Q: The target is a head decoration protein from Negativicutes: MAELVNAINTFTYDNLIGSTEPAAILHNETIVSGSGKLSRGSVLGKITASGKLTLANSTKTDGSQTGNCILAEDVDATSADVVAPVYVTGTFNREALTFGGTDTAAAHEDALRNLNIYLTSIQ

The starting antibody Fv, heavy and light chains, is: VH: QVQLVQSGAEVKKPGASVKVSCKASGYNFLLSFMHWVRQAPGQGLEWMGRIIIPLVTPKYAPRLQDRVTMTRDTSTSTVYMELSSLRSEDTAVYYCARSPLFNPFDYWGQGTTVTVSS VL: DVVMTQSPLSLPVTLGQPASISCKSSQSLLYSNGENSLHWFQQRPGQSPRRLIYKASNRASGVPDRFSGSGSGTDFTLKISRVEAEDVGVYYCMQSINGKATFGQGTRLEIK

Modelled complex:
Amino acid sequence: MAELVNAINTFTYDNLIGSTEPAAILHNETIVSGSGKLSRGSVLGKITASGKLTLANSTKTDGSQTGNCILAEDVDATSADVVAPVYVTGTFNREALTFGGTDTAAAHEDALRNLNIYLTSIQ
Amino acid sequence: QVQLVQSGAEVKKPGASVKVSCKASGYNFLLSFMHWVRQAPGQGLEWMGRIIIPLVTPKYAPRLQDRVTMTRDTSTSTVYMELSSLRSEDTAVYYCARSPLFNPFDYWGQGTTVTVSS
Amino acid sequence: DVVMTQSPLSLPVTLGQPASISCKSSQSLLYSNGENSLHWFQQRPGQSPRRLIYKASNRASGVPDRFSGSGSGTDFTLKISRVEAEDVGVYYCMQSINGKATFGQGTRLEIK
Repeated sequence: MAELVNAINTFTYDNLIGSTEPAAILHNETIVSGSGKLSRGSVLGKITASGKLTLANSTKTDGSQTGNCILAEDVDATSADVVAPVYVTGTFNREALTFGGTDTAAAHEDALRNLNIYLTSIQ
Repeated sequence: QVQLVQSGAEVKKPGASVKVSCKASGYNFLLSFMHWVRQAPGQGLEWMGRIIIPLVTPKYAPRLQDRVTMTRDTSTSTVYMELSSLRSEDTAVYYCARSPLFNPFDYWGQGTTVTVSS
Repeated sequence: DVVMTQSPLSLPVTLGQPASISCKSSQSLLYSNGENSLHWFQQRPGQSPRRLIYKASNRASGVPDRFSGSGSGTDFTLKISRVEAEDVGVYYCMQSINGKATFGQGTRLEIK
């Protein structure tokens, strides 16, 4: 019982991290006001003009159409900019990711891979 | 197995400082956040702040931010919380709690009693 | 700042009977992916807190199935279907938005 629970605890309670390699690396980045309530695992794009982040949405033209990083904690950027930790490298389960609009992982996977952010599947 | 082992009880005089340690084992220390929570006798839980282990910049509760400092030592997998200018109201049990790979506070340390008395 | 309000603050319960604890948030805790940033903890007498429920309704590993969480947005409930003697303690809800945490005041569960 205890040993099985410990093995499960290593990677089973948060389906976001998909592998220990490459090691997930965190940076602090600014999420722009108006981005709303974003959960851990939101794929963020960088707005070229400001360098600030918002939910990635392939229909945009401001730079945020391209996935850039993955949000590491829940934030509420509805009415103000929020500084938050984001993953800039690592391997993540695509089933745990959230995108803007009607996007799926397919819309962003190649761009993320070019930034050393790799997607895998849980099952 | 995940363990968070805290330093022993402290007795301090008003105006002093206290530094509590929390040593982590059994998981990848660099993939986690560490929070500090305290509990005064007979009272509820009060969040003090957190540190993102691979990053240096902590976030503190506004009520404490002028007196609290959180640091970490990656070589020993240890997080420290220092509270300065102690008052009798700071008498509490101080807990570290991991918030990680997993959403929040999935493992807690055993607690460290800090008593501030003249 | 997010304010978390629990009720009742004191909950005497007969062994084997159900118990229910309410937690209300001053702001919505519901996120665009459908998850709520609301969690439940148990603190038995003389012990560290332990996590019972995360993200409103997910039971933590090792927590008996008599514990369940429900609710969304601003109103949340922790239920114990049949209270056992080992369930004596204080129960806290907590939100964890923007890298900060806020606990409710706690609900003391006692066997009457």

A: Every structure and binding outcome here is a computed prediction, and none is a measurement.

Q: Numbering sequentially along each chain, what happens with isoleucine in place of heavy Phe33?

A: The predicted effect is strongly negative, so the starting design remains the current lead. Phe33, in CDR-H1, rests against target Glu73 and Pro85, and with isoleucine no reliable binding arrangement emerges. A shorter, branched side chain probably cannot replace the ring's flat face.

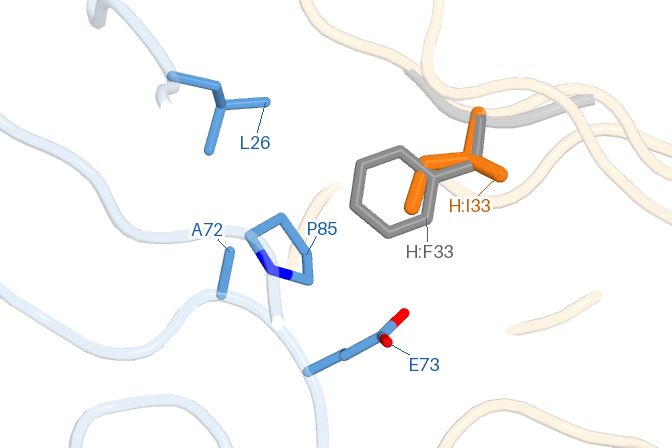
Isoleucine (orange) in place of heavy Phe33 (gray), overlaid on the lead's pose, with target Leu26, Glu73 and Pro85 in blue. Here and below, any dashes link polar atoms that lie close in one sampled model; a bond that most other predictions lack is treated as absent in the text.

Q: And isoleucine in place of heavy Asn103?

A: That is about neutral, and the lead stays. Asn103, in CDR-H3, only grazes target Asp14, and isoleucine finds no lasting partner. Heavy Phe33 also loses its contact with target Pro85, at no evident cost.

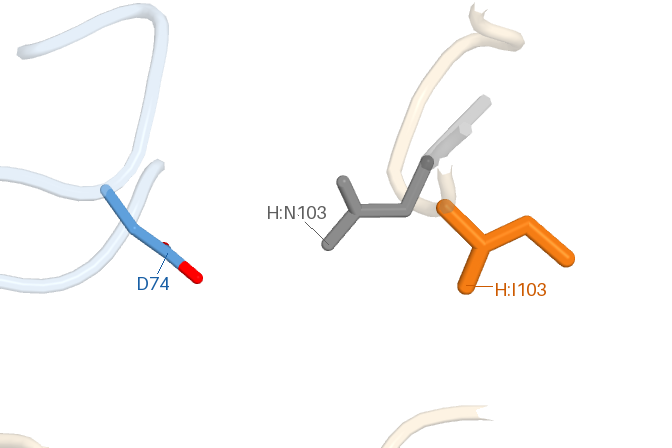
Isoleucine in place of heavy Asn103, shown with target Asp74.

Q: What about tryptophan in place of heavy Pro54?

A: It has a large negative effect and is dropped. This CDR-H2 proline lightly brushes target Leu26, while the tryptophan candidate cannot be placed with confidence. The bulky ring may crowd the site or alter the loop's shape.

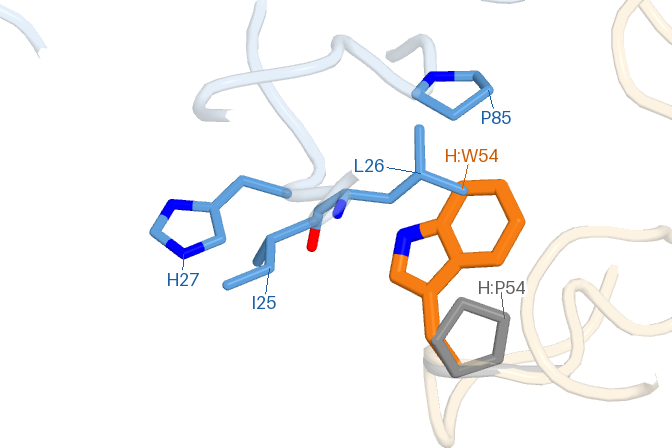
Tryptophan in place of heavy Pro54, overlaid on the lead's pose with target Ile25, Leu26 and His27.

Q: How does a candidate fare with valine in place of heavy Lys59 and glutamine in place of light Asn33?

A: The prediction is sharply negative, so neither is kept. Lys59 skims target Val83, while Asn33 lies against target Ser39 and hydrogen-bonds to it. After the swaps, the pose is uncertain. The longer glutamine might misplace that bond, but either swap could be responsible.

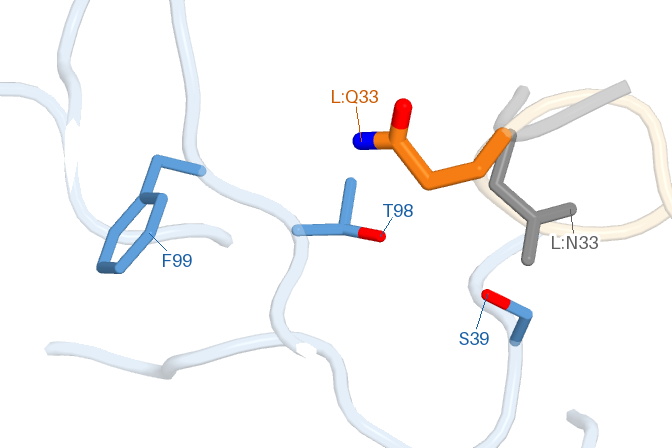
Glutamine in place of light Asn33, overlaid on the lead's pose with target Ser39, Thr98 and Phe99.

Q: What does histidine in place of light Gly99 do?

A: Its predicted effect is heavily negative, and glycine stays. In the lead, this CDR-L3 residue hydrogen-bonds through its backbone to target Glu73. Histidine gives no dependable complex, perhaps because such a close approach leaves little room for a side chain.

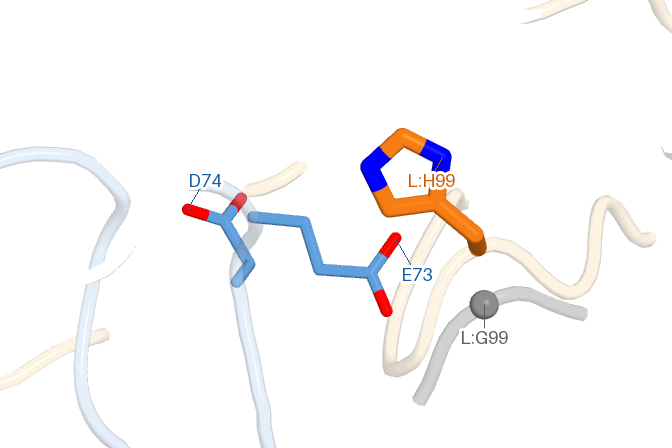
Histidine in place of light Gly99, with target Glu73 and Asp74.

Q: Suppose there is arginine in place of both light Tyr31 and light Asn98?

A: That is strongly negative, leaving the lead unchanged. Tyr31, in CDR-L1, nestles among target Lys37, Leu38, Ser39, Asp74 and Val75. Asn98, in CDR-L3, hydrogen-bonds to the target backbone at Asp74 and Asp76 and touches target Val82. The arginines yield no convincing pose, suggesting that positive charge near these aspartates cannot replace a close fit, though each swap's share is unknown.

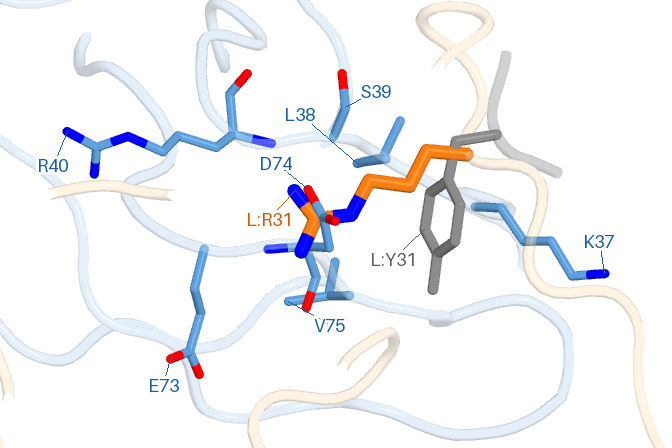
Arginine in place of light Tyr31, overlaid on the lead's pose with target Lys37, Leu38, Asp74 and Val75.

Q: And histidine in place of light Tyr31, alone?

A: The effect is again very negative, and it is not adopted. Tyrosine's contacts around target Leu38 and Val75 give way to an unresolved pose. Histidine keeps a ring, but it may be too small and polar for this patch.

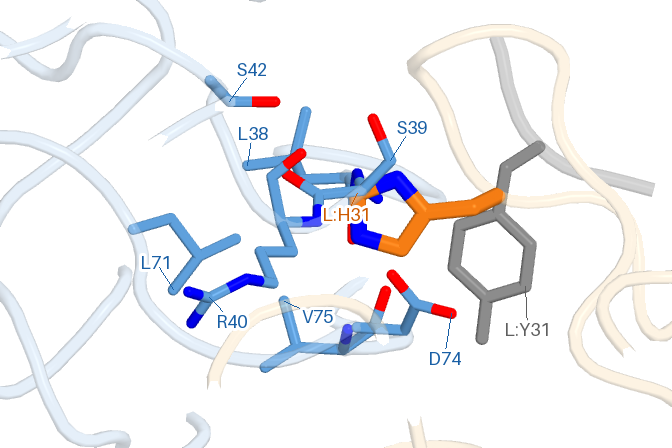
Histidine in place of light Tyr31, overlaid on the lead's pose with target Leu38, Ser39, Asp74 and Val75.

Q: What of tyrosine in place of heavy Leu31, with isoleucine in place of heavy Phe33?

A: A large negative effect rules out the pair. Leu31 grazes target Ala24 and Phe33 meets target Glu73 and Pro85, whereas this candidate has no trustworthy placement. Isoleucine is already very costly alone, so the result shows only that tyrosine does not rescue it.

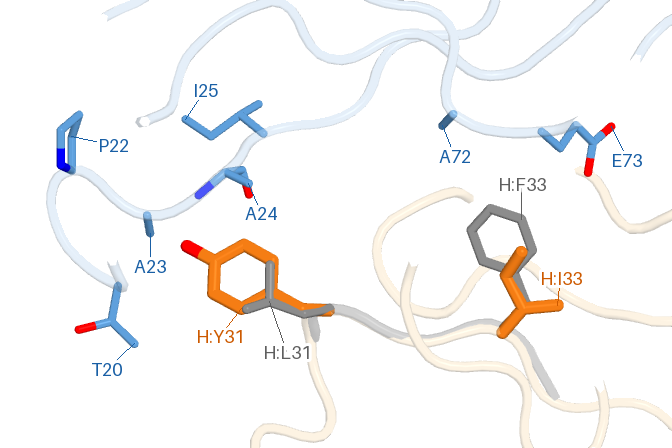
Tyrosine in place of heavy Leu31 and isoleucine in place of heavy Phe33, overlaid on the lead's pose with target Ala24, Ile25 and Glu73.

Q: How about serine in place of heavy Tyr107, with methionine in place of light Ser61?

A: Together they are roughly neutral, and the lead holds. Neither tyrosine nor serine at heavy position 107 keeps in touch with the target. The methionine, in CDR-L2, reaches target Asn9 where Ser61 has no steady partner, but the candidate shows no net gain.

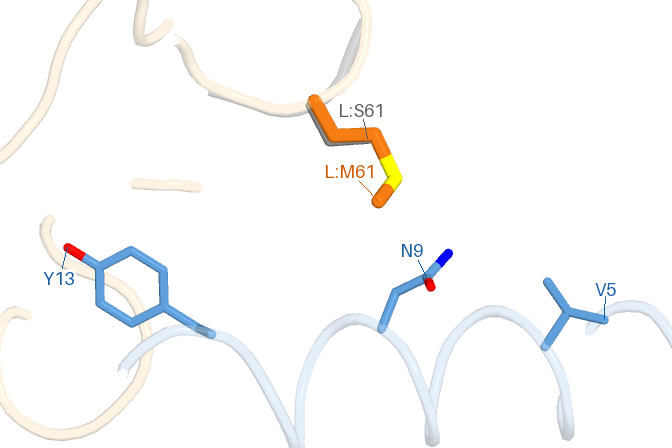
Methionine in place of light Ser61, with target Val5, Asn9 and Tyr13.

Q: What comes of glutamine in place of light Ser28?

A: The prediction is strongly negative, so serine stays. This CDR-L1 residue makes only glancing contact with target Lys37, yet glutamine leaves the whole pose in doubt. That faint contact does not explain so large a loss.

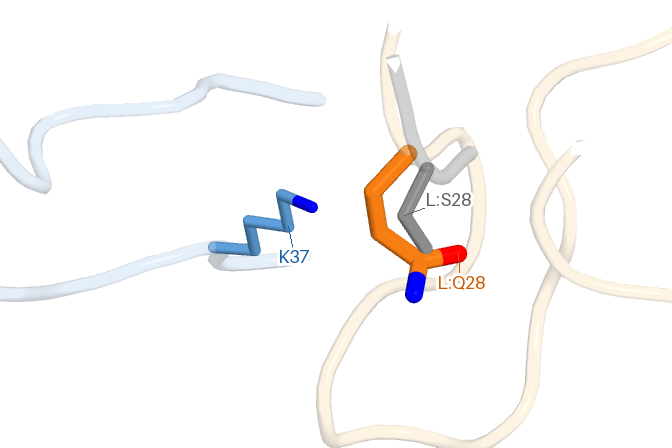
Glutamine in place of light Ser28, overlaid on the lead's pose with target Lys37.

Q: And arginine in place of light Ser28?

A: It too is sharply negative and is set aside. The slight touch on target Lys37 gives way to an unreliable complex. Charge repulsion could contribute, but uncharged glutamine also fares badly, so a need for a small residue fits both better.

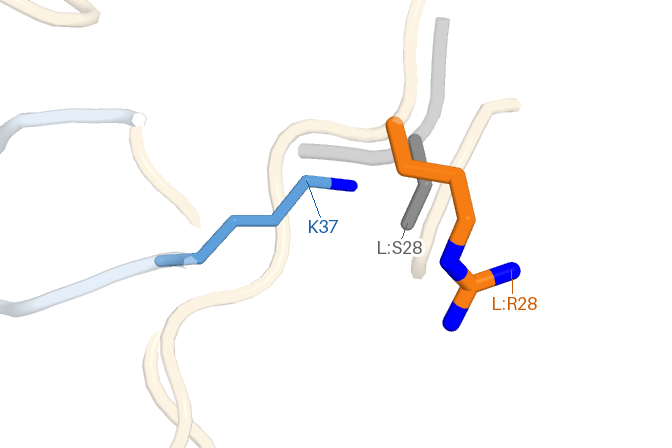
Arginine in place of light Ser28, overlaid on the lead's pose with target Lys37.

Q: What happens with phenylalanine in place of heavy Tyr107?

A: The predicted effect is essentially neutral, and tyrosine is retained. Neither ring holds a contact with the target, so the hydroxyl seems dispensable. Elsewhere, the backbone of heavy Pro100 gains a hydrogen bond to target Arg40 without clear benefit.

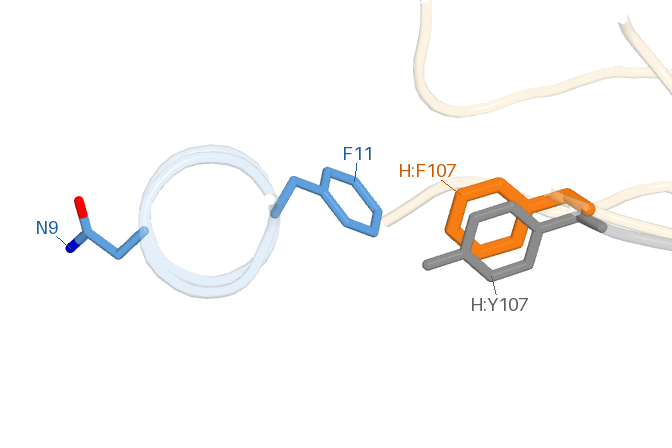
Phenylalanine in place of heavy Tyr107, with target Asn9 and Phe11.

Q: What about lysine in place of heavy Pro100?

A: This comes out heavily negative and is discarded. The CDR-H3 proline sits just within reach of target Asp14 and Arg40, and with lysine no credible pose is found. Lysine may loosen the loop or bring unwelcome positive charge near that arginine.

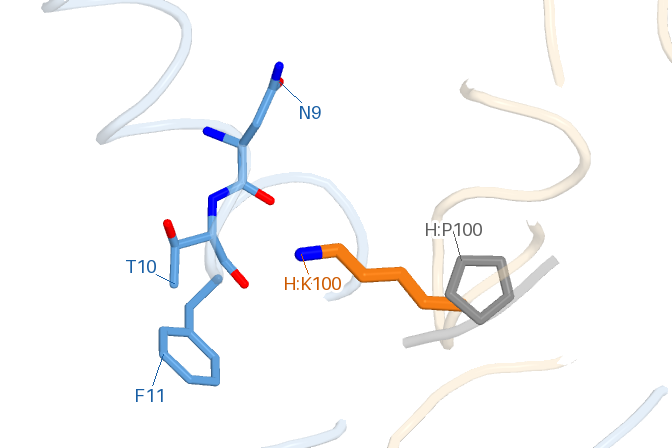
Lysine in place of heavy Pro100, overlaid on the lead's pose with target Asn9, Thr10 and Phe11.

Q: How does glycine in place of light Asn98 fare?

A: The effect is very negative, so asparagine remains. Asn98 pairs backbone to backbone with target Asp74, hydrogen-bonds to the backbone of target Asp76 and leans on target Val82. Glycine could in principle keep the backbone pairing, yet its pose is uncertain. The missing side chain or the added flexibility probably matters.

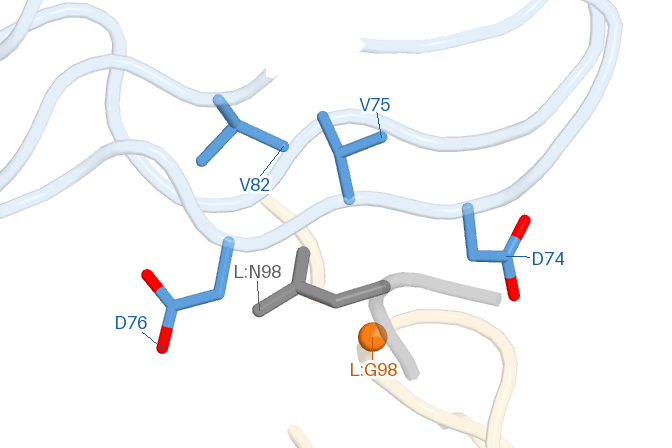
Glycine in place of light Asn98, with target Asp74, Asp76 and Val82.

Q: And asparagine in place of light Ser32?

A: The predicted effect is positive, and this candidate becomes the current lead. Serine, in CDR-L1, bonds only to the backbone of target Lys37. Asparagine keeps the backbone-to-backbone link there and gives up serine's other bond. In exchange, it rests on target Leu38 and hydrogen-bonds to target Ser42 and to both the backbone and side chain of target Ser39. Its amide, able to donate and accept hydrogen bonds, appears well suited to this polar cluster.

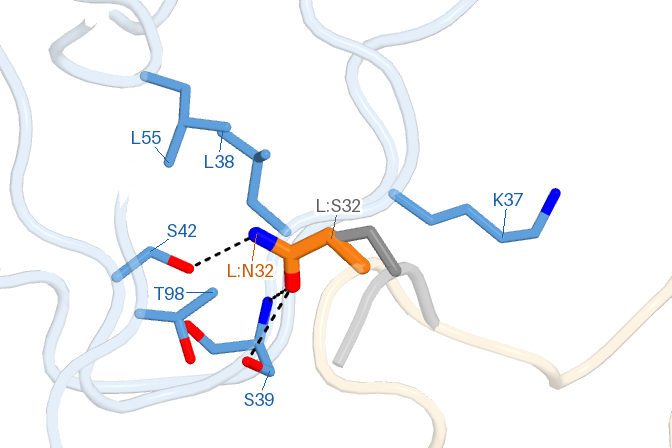
Asparagine in place of light Ser32, with target Lys37, Leu38, Ser39 and Ser42.

Q: On that lead, what does phenylalanine in place of light Tyr31 do?

A: It has a large positive effect and joins light Asn32 in the current lead. The ring meets the same target residues as before: Lys37, Leu38, Ser39, Asp74 and Val75. Contacts alone therefore do not explain the gain. Tyrosine's hydroxyl may be costly to bury here, and a preference for a nonpolar ring would also fit the histidine and arginine results.

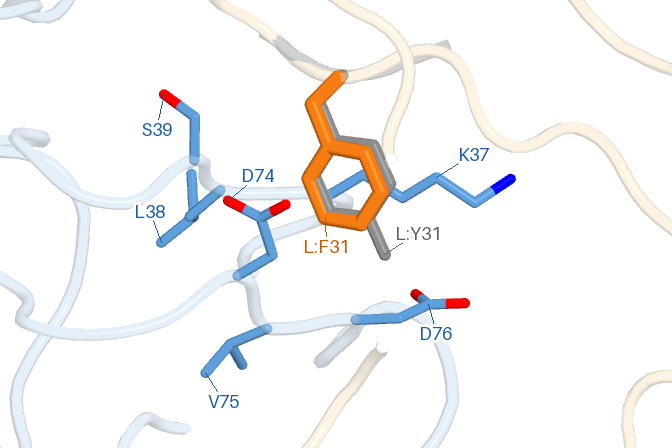
Phenylalanine in place of light Tyr31, with target Lys37, Leu38, Ser39, Asp74 and Val75.

Q: What about glutamine in place of heavy Pro54, with threonine in place of heavy Pro58?

A: The pair is predicted to be positive, and both CDR-H2 swaps are carried forward. Pro54 lies against target Leu26. Glutamine keeps that contact, adds target Ile25 and hydrogen-bonds to the target backbone at Ala24 and Leu26. A slender side chain tipped with an amide plausibly suits this strand where bulky tryptophan does not. Position 58 has no lasting contact before or after, but threonine could affect the loop's shape, so neither swap can take sole credit.

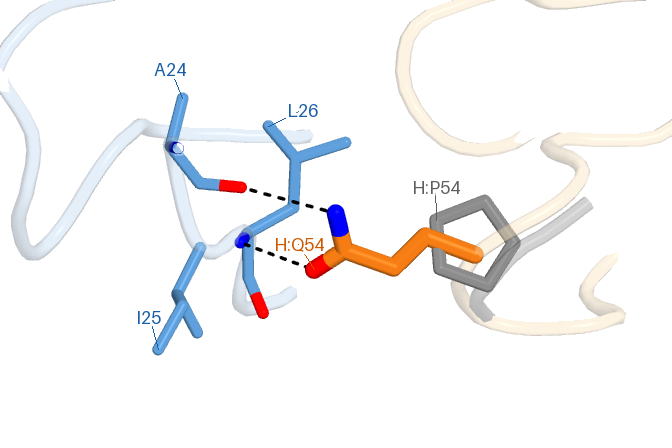
Glutamine in place of heavy Pro54, with target Ala24, Ile25 and Leu26.

Q: Which candidate is best overall?

A: It is the one carrying light Phe31 and Asn32 with heavy Gln54 and Thr58. Its predicted binding is far better than that of the starting design, and its interface is modelled with confidence. Its sequence is: VH: QVQLVQSGAEVKKPGASVKVSCKASGYNFLLSFMHWVRQAPGQGLEWMGRIIIQLVTTKYAPRLQDRVTMTRDTSTSTVYMELSSLRSEDTAVYYCARSPLFNPFDYWGQGTTVTVSS VL: DVVMTQSPLSLPVTLGQPASISCKSSQSLLFNNGENSLHWFQQRPGQSPRRLIYKASNRASGVPDRFSGSGSGTDFTLKISRVEAEDVGVYYCMQSINGKATFGQGTRLEIK

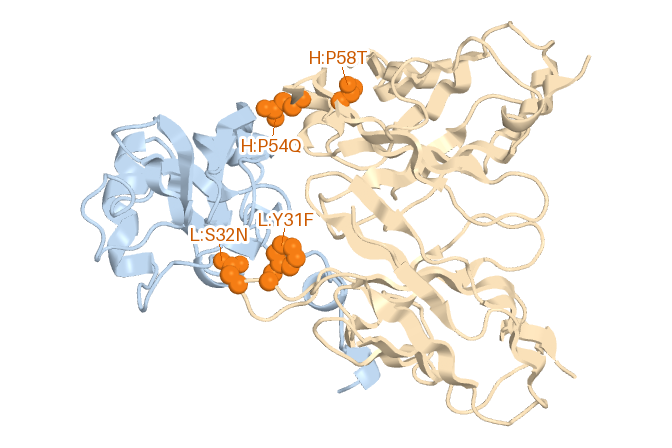
The whole final complex, with the target in pale blue, the binder in pale orange and the side chains that differ from the start as orange spheres.

Q: What does this target want from a binder?

A: On the light chain, the predictions favor a nonpolar aromatic ring at 31, against target Leu38 and Val75, and asparagine at 32, bonding to target Ser39 and Ser42. They also favor keeping light Asn98 and Gly99 along target Glu73 to Asp76, a small residue at light 28 and, less certainly, light Asn33.

On the heavy chain, they favor Phe33 against target Glu73 and Pro85, and Pro100 beside target Arg40. Heavy Gln54, bonding to the target's strand backbone, is favored together with heavy Thr58. The modelled interface also includes a salt bridge from heavy Arg50 to target Glu73 and nonpolar contacts from heavy Ile52, Leu55 and Phe102, though no swap tests these. Heavy 103, heavy 107 and light 61 tolerate the swaps tried.

The predictions argue against histidine at light 31 or 99, arginines at light 31 and 98 together, long side chains at light 28 and glycine at light 98. On the heavy chain, they disfavor isoleucine at 33, tryptophan at 54 and lysine at 100. Even a residue that hardly meets the target may be costly to replace.